# A Nanobody Against a Fusobacteriaceae Phage Tail Assembly Protein

The target was a phage tail assembly protein from Fusobacteriaceae; the sequence shown may be one domain of it. Every structure and every binding outcome below was computed by a structure prediction model, and none was measured in an assay.

Target sequence: MKETNETEDKNIEEKAETQPKNIKPKIELKEDKVIVTLGGPITFNGEKIGKIELDFNSITGAEICEAESESLGKFFTPLPDVNYSTAYQAAIAAKASGIPFEAILELKSKDFRVITECTKGFLLG

The site combined two kinds of surface. Strand residues Ile27, Leu29 and Val34, with Phe56 and Phe122 from helices, offered greasy area. Around them lay charge: Lys110, Arg113 and Lys120 were basic, as was Lys24 in a loop, while Glu28, Asp32 and Glu117 were acidic.

The binder was a nanobody, a single antibody domain that reaches its target mainly through three loops, CDR1 to CDR3. Its residues are numbered sequentially along the chain, not by an antibody scheme.

Starting nanobody: QVQLVESGGGSVQAGGSLRLSCAASGRTISDFDMAWFRQAPGKERENVAVILRVEDTEYYAESVKGRFTISRDNAKNTVYLQMNSLKPEDTAVYYCAAADKPLYRFGSAEKYDYWGQGTQVTVSS

Each mutant was built on the running best, meaning the best design so far, and compared with it.

1. The first mutant carried Arg105Pro, in CDR3. The Arg105Pro change seems to hurt, with predicted binding worse than that of the starting design. Arg105 had formed a salt bridge with the target's Asp32, and Pro105 made no steady contact. Neighboring Tyr104 gained a hydrogen bond to the backbone of Asp32, and Phe106 reached Cys118, but these gains did not make up the difference. The likely reason is charge: proline cannot pair with an acid. The starting design remained the running best.

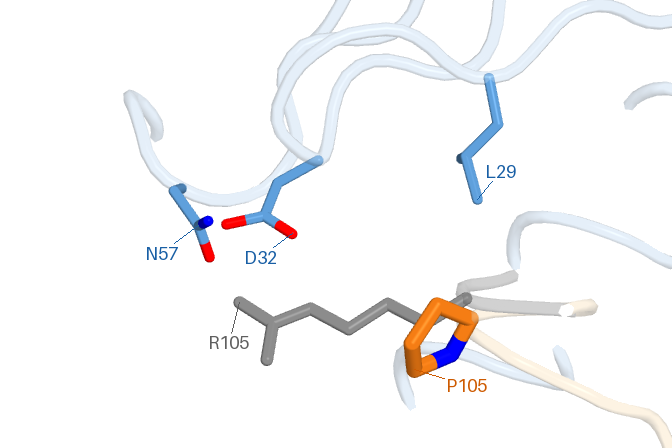
Close-up of Arg105Pro with target residues Leu29, Asp32 and Asn57 (old side chain gray, new one orange, target residues blue). Dashes in these pictures mark polar contacts in a single prediction; the discussion ignores those that don't recur across predictions.

2. The next mutant carried Leu103Met, also in CDR3. Scoring of Leu103Met against the target places it above the running best, a plain predicted gain. Residue 103 was only just within reach of the target's Cys118 and Gly121, both before and after. Around it, Tyr104 gained contact with Cys118 but lost Gly121, Pro102 lost Glu117, and Phe106 lost Val34. More contacts were lost than gained, so they do not explain the improvement. Met103 was carried forward.

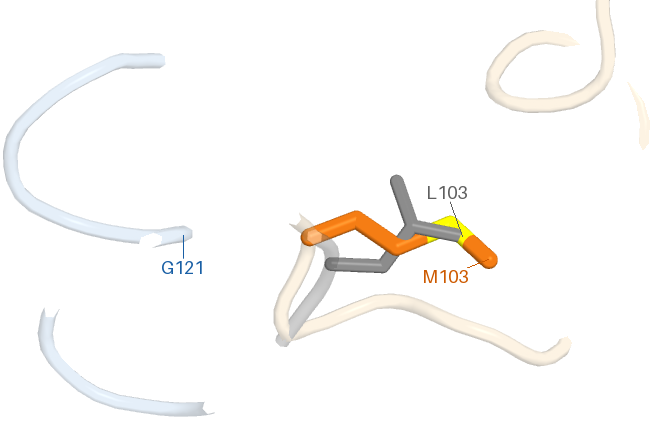
Close-up of Leu103Met with target residue Gly121.

3. This mutant carried Glu55Thr, in CDR2. Applied to the running best, Glu55Thr strongly disfavors binding in the prediction. Glu55 had formed a salt bridge with the target's Arg113 and lain against Lys110 and Val114. The model gave no trustworthy placement for the mutant, so its new contacts cannot be read. A reasonable inference is that threonine, being uncharged, could not answer this basic patch. Glu55 was kept.

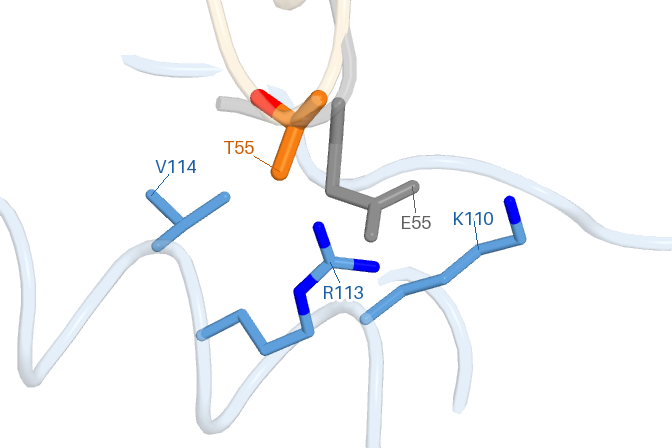
Close-up of Glu55Thr, laid onto the earlier design's pose, with target residues Lys110, Arg113 and Val114.

4. The same position was then changed by Glu55Tyr. Think of Glu55Tyr as a large downgrade to predicted binding. The glutamate it replaced had the same salt bridge with Arg113 and the same neighbors, Lys110 and Val114. Tyrosine brought a broad aromatic ring but no negative charge, and again no reliable pose emerged. Size and aromaticity apparently did not replace the missing charge. The running best was unchanged.

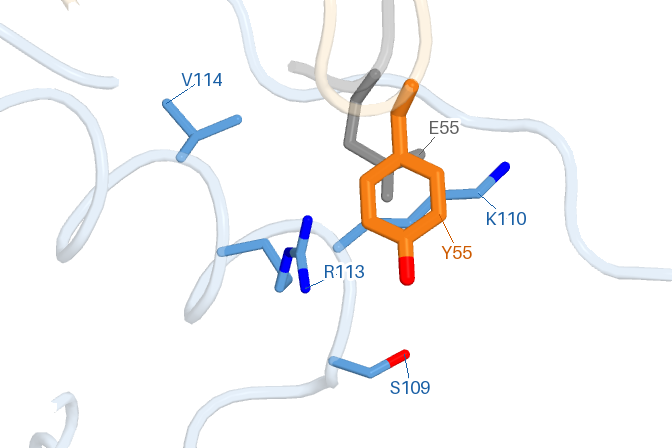
Close-up of Glu55Tyr with target residues Ser109, Lys110, Arg113 and Val114.

5. Another mutant at this position carried Glu55Gln. After Glu55Gln, the predicted affinity for the target is much lower. This is the most instructive swap of the three, because glutamine nearly matches glutamate in size and shape but is neutral. The mutant's placement was too uncertain to interpret, yet the result fits the same inference: beside Arg113 and Lys110, the negative charge itself seems to matter. Glu55 stayed.

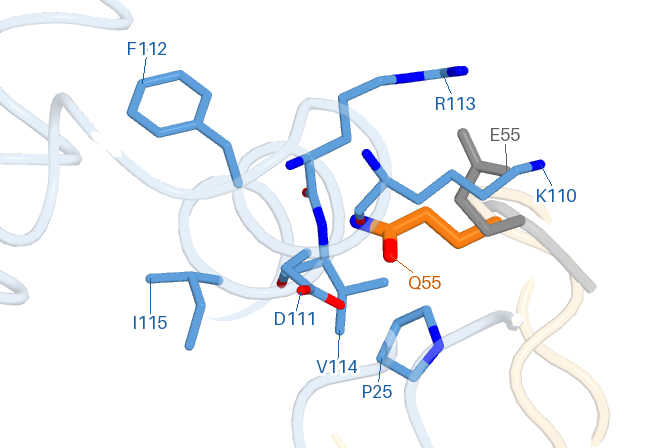
Close-up of Glu55Gln, laid onto the earlier design's pose, with target residues Pro25, Lys110, Asp111, Phe112, Arg113, Val114 and Ile115.

6. Two mutations came together here: Tyr59His in CDR2 and Phe106Ile in CDR3. It is binding to the target that is assessed for this variant, and it is predicted to bind far less strongly than the running best. Yet His59 still lay against Ile27, Glu28 and Leu29, and its side chain added a hydrogen bond to the backbone of Ile27. Ile106 kept Ile27 and Leu29, and the binder's Leu52 gained Ile27. The contact list therefore does not account for the drop. Both changes removed a large aromatic ring from a greasy strand surface, which may have cost binding, but the pair cannot be split. Neither was kept.

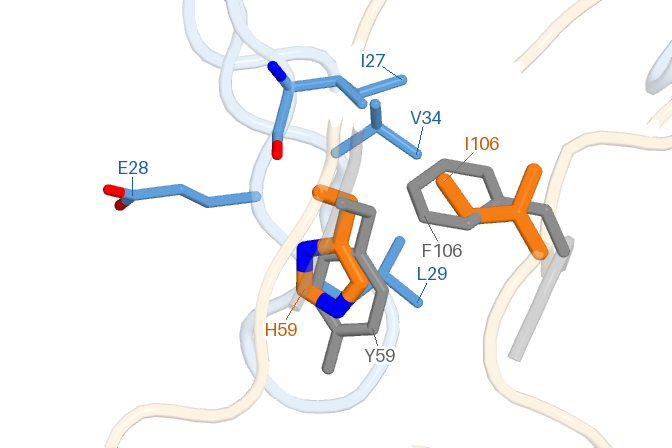
Close-up of Tyr59His and Phe106Ile with target residues Ile27, Glu28, Leu29 and Val34.

7. The next mutant carried Arg105His, in CDR3. The Arg105His change seems to hurt, and the predicted loss is large. The salt bridge between Arg105 and the target's Asp32 disappeared, and His105 found no steady partner. Histidine is shorter than arginine and mostly uncharged at neutral pH, so it is probably a weak substitute opposite an acid. Arg105 remained in place.

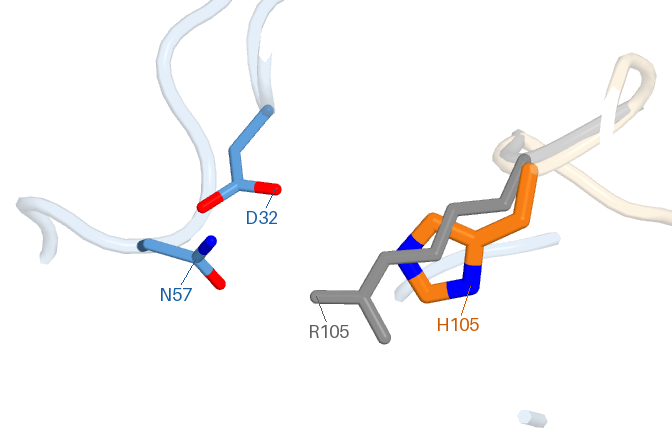
Close-up of Arg105His with target residues Asp32 and Asn57.

8. Two CDR3 mutations were combined here: Met103Pro and Arg105Asn. Scoring of the pair against the target places it below the running best, a plain predicted loss. Pro103 lost the marginal contact with Cys118 and Gly121. Asn105 gave up the salt bridge with Asp32 and came only slightly near Leu29. Elsewhere, Pro102 exchanged Lys120 for Glu117 and Gly121, Leu52 gained Ile27, and Tyr104 lost Val34 and Cys118. Loss of the charge at 105 is a plausible contributor, but the share of each mutation is unknown. Neither was carried forward.

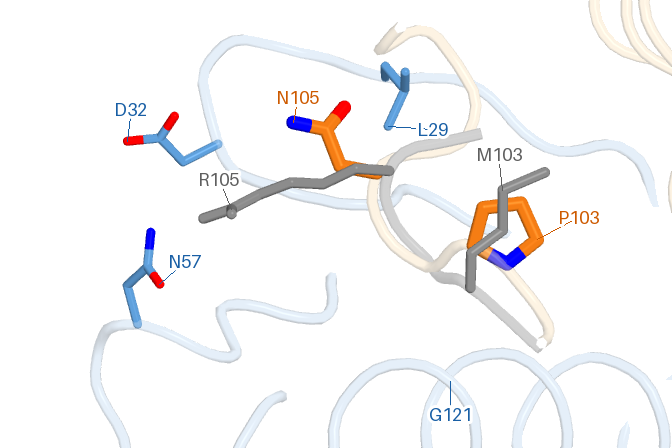
Close-up of Met103Pro and Arg105Asn with target residues Leu29, Asp32, Asn57 and Gly121.

9. This mutant carried Ser108Arg, in CDR3. Applied to the running best, Ser108Arg is about binding-neutral in the prediction. Ser108 had no steady contact with the target, whereas Arg108 formed a salt bridge with Asp32. Arg105 also gained a hydrogen bond to Asn57, while Thr57 of the binder lost Lys26. Asp32 was already paired with Arg105, so a second arginine may have added little. The running best kept Ser108.

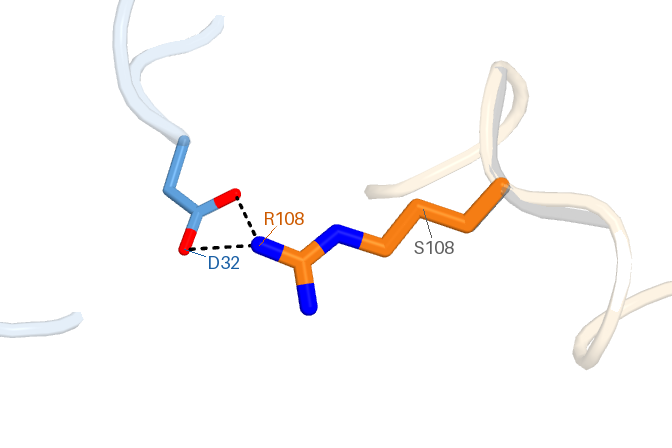
Close-up of Ser108Arg with target residue Asp32.

10. Two mutations were made together: Thr57Ser in CDR2 and Gly107Ala in CDR3. Think of the pair as a large downgrade to predicted binding. Thr57 had lain against the target's Lys26 and Ile27, and Gly107 had come only marginally near Leu29. With no dependable pose for the mutant, the contacts offer no explanation. Serine lacks threonine's methyl group and alanine adds one to glycine, but which change did the harm cannot be told. Both were dropped.

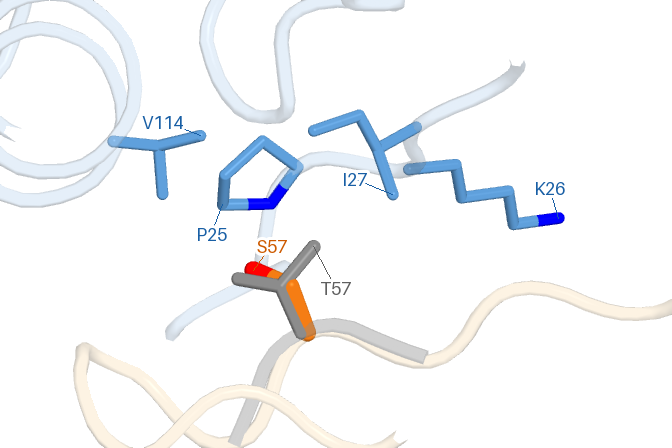
Close-up of Thr57Ser, laid onto the earlier design's pose, with target residues Pro25, Lys26, Ile27 and Val114.

11. The next mutant carried Thr57Val, in CDR2. After Thr57Val, the predicted affinity for the target is higher, by a plain margin. Thr57 had touched Lys26 and Ile27; Val57 kept Ile27 and exchanged Lys26 for Pro25. Valine is close to threonine in size but has a methyl group in place of the hydroxyl, so a less polar side chain probably suits these two nonpolar neighbors. Val57 joined Met103 in the running best.

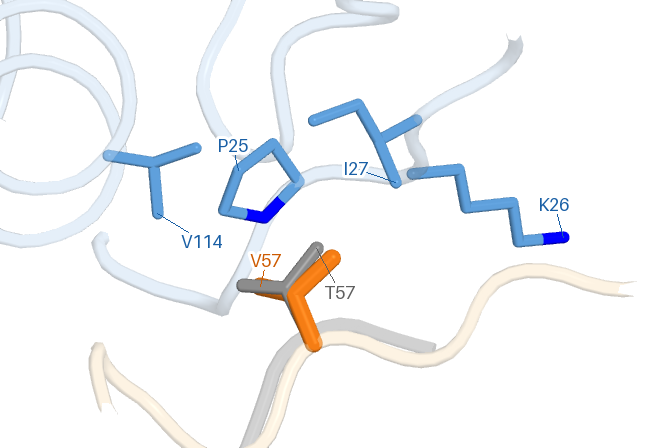
Close-up of Thr57Val with target residues Pro25, Lys26, Ile27 and Val114.

12. Two mutations arrived together: Asp33Asn in CDR1 and Met103Ile in CDR3. It is binding to the target that is assessed for this variant, and it is predicted to bind more strongly than the running best. Residue 33 had no steady target contact before or after, and residue 103 stayed at the edge of Cys118 and Gly121. The visible gains lay elsewhere: Arg53 formed a salt bridge with Glu117, Glu55 added one with Lys110, and Pro102 reached Gly121. The new charge pairs may explain the gain, but neither mutation can be credited alone. Asn33 and Ile103 were both carried forward, the latter replacing Met103.

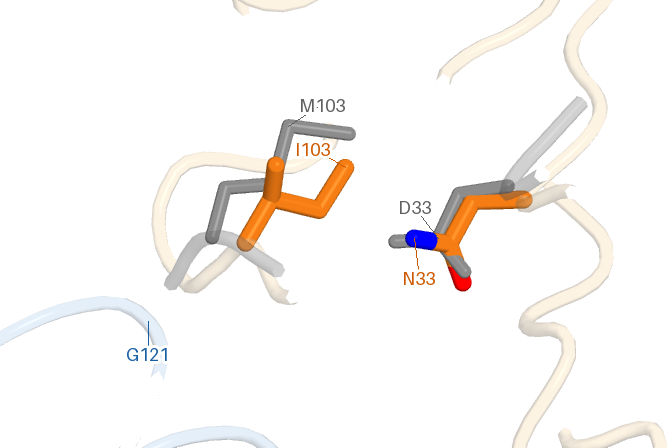
Close-up of Asp33Asn and Met103Ile with target residue Gly121.

13. This mutant carried Leu52Val, in CDR2. The Leu52Val change seems to hurt, a plain loss in the prediction. Leu52 had only grazed the target's Ile27, and the shorter Val52 had no steady contact. Lys65 also lost its salt bridge with Glu28, and Arg53 came close to Lys120, which has the same charge. Phe106 gained Cys118, without rescuing the result. The poorer charge pairing is a likely cause. Leu52 was retained.

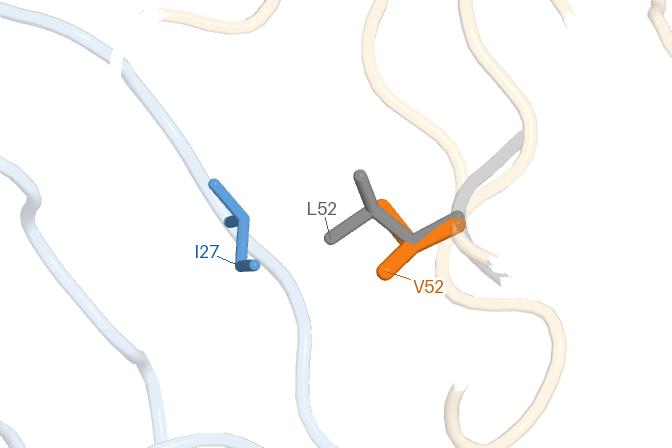
Close-up of Leu52Val with target residue Ile27.

14. The next mutant carried Tyr104Trp, in CDR3. Scoring of Tyr104Trp against the target places it about level with the running best. Tyr104 had rested against Val34, Phe56, Cys118, Gly121 and Phe122. Trp104 kept all of these but Gly121, and added Asp32. Both side chains are large and aromatic, which probably explains why this greasy pocket accepted either. The running best kept Tyr104.

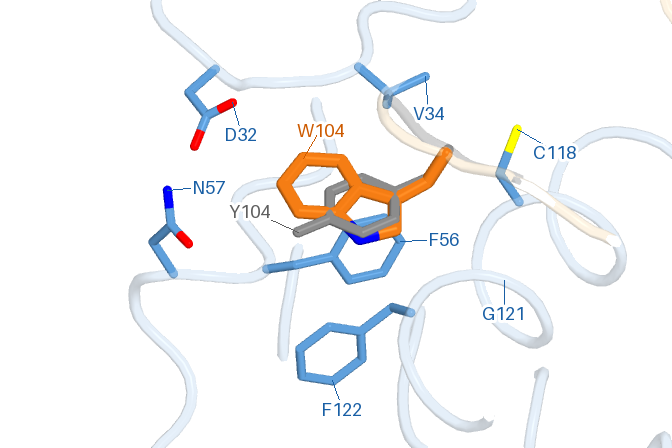
Close-up of Tyr104Trp with target residues Asp32, Val34, Phe56, Asn57, Cys118, Gly121 and Phe122.

15. This mutant carried Asp56Phe, in CDR2. Applied to the running best, Asp56Phe strongly disfavors binding in the prediction. Residue 56 held Lys24 through a hydrogen bond from its own backbone, and that bond survived the change of side chain. What disappeared was the neighboring salt bridge between Glu55 and Lys110. Replacing a small acid with a large greasy ring probably suited this charged surroundings poorly. Asp56 stayed.

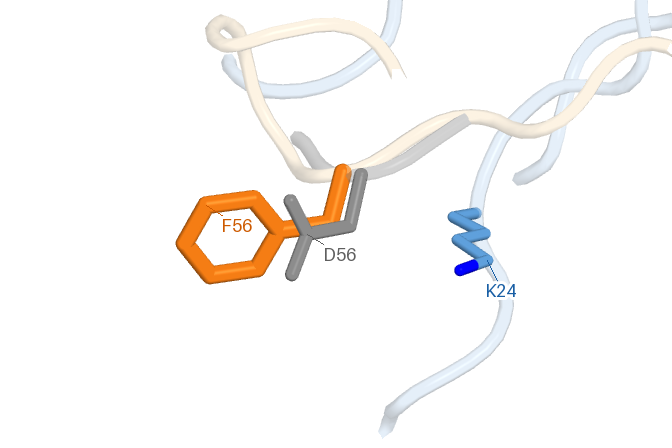
Close-up of Asp56Phe with target residue Lys24.

The overall best was therefore the mutant carrying Asp33Asn, Thr57Val and Leu103Ile relative to the start. Its predicted binding was far better than the starting design's, and its modelled interface was confident.

Final nanobody: QVQLVESGGGSVQAGGSLRLSCAASGRTISDFNMAWFRQAPGKERENVAVILRVEDVEYYAESVKGRFTISRDNAKNTVYLQMNSLKPEDTAVYYCAAADKPIYRFGSAEKYDYWGQGTQVTVSS

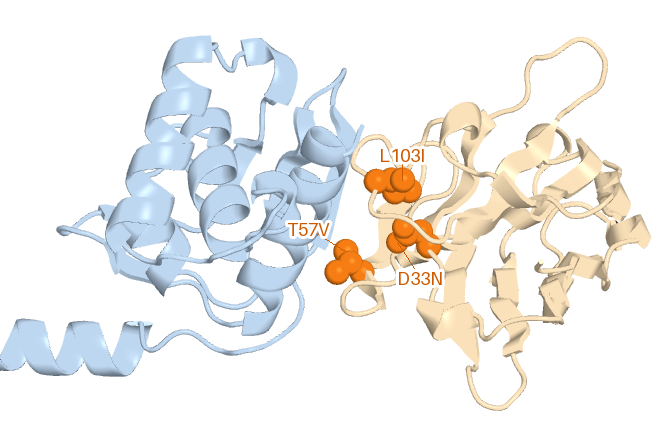
The whole final complex, with the target in pale blue, the binder in pale orange, and the side chains that differ from the start as orange spheres.

What does this target want from a binder? The predictions favor a negative charge at position 55, facing Arg113 and Lys110: threonine, tyrosine and glutamine all scored far worse. They also favor a positive charge at 105, facing Asp32. Proline and histidine each lost ground there, as did asparagine, though it came with a second mutation. A further arginine at 108 brought no clear benefit.

For the greasy surface, position 104 needs a large aromatic side chain, and tyrosine and tryptophan served about equally. Position 57 favors a compact nonpolar one, valine over threonine, beside Pro25 and Ile27. Leucine is preferred to valine at 52. Keeping the aromatics at 59 and 106 looks prudent, although they were tested only as a pair.

Position 103 tolerates nonpolar side chains at the edge of the site. Methionine improved on leucine; isoleucine was then part of a further gain shared with Asn33, so its own effect is unproven. The main things to avoid are neutralizing residues that face an opposite charge, and placing a bulky greasy group at 56, where aspartate did far better than phenylalanine. Finally, contacts alone were an incomplete guide: some mutants kept most of theirs and still scored far worse.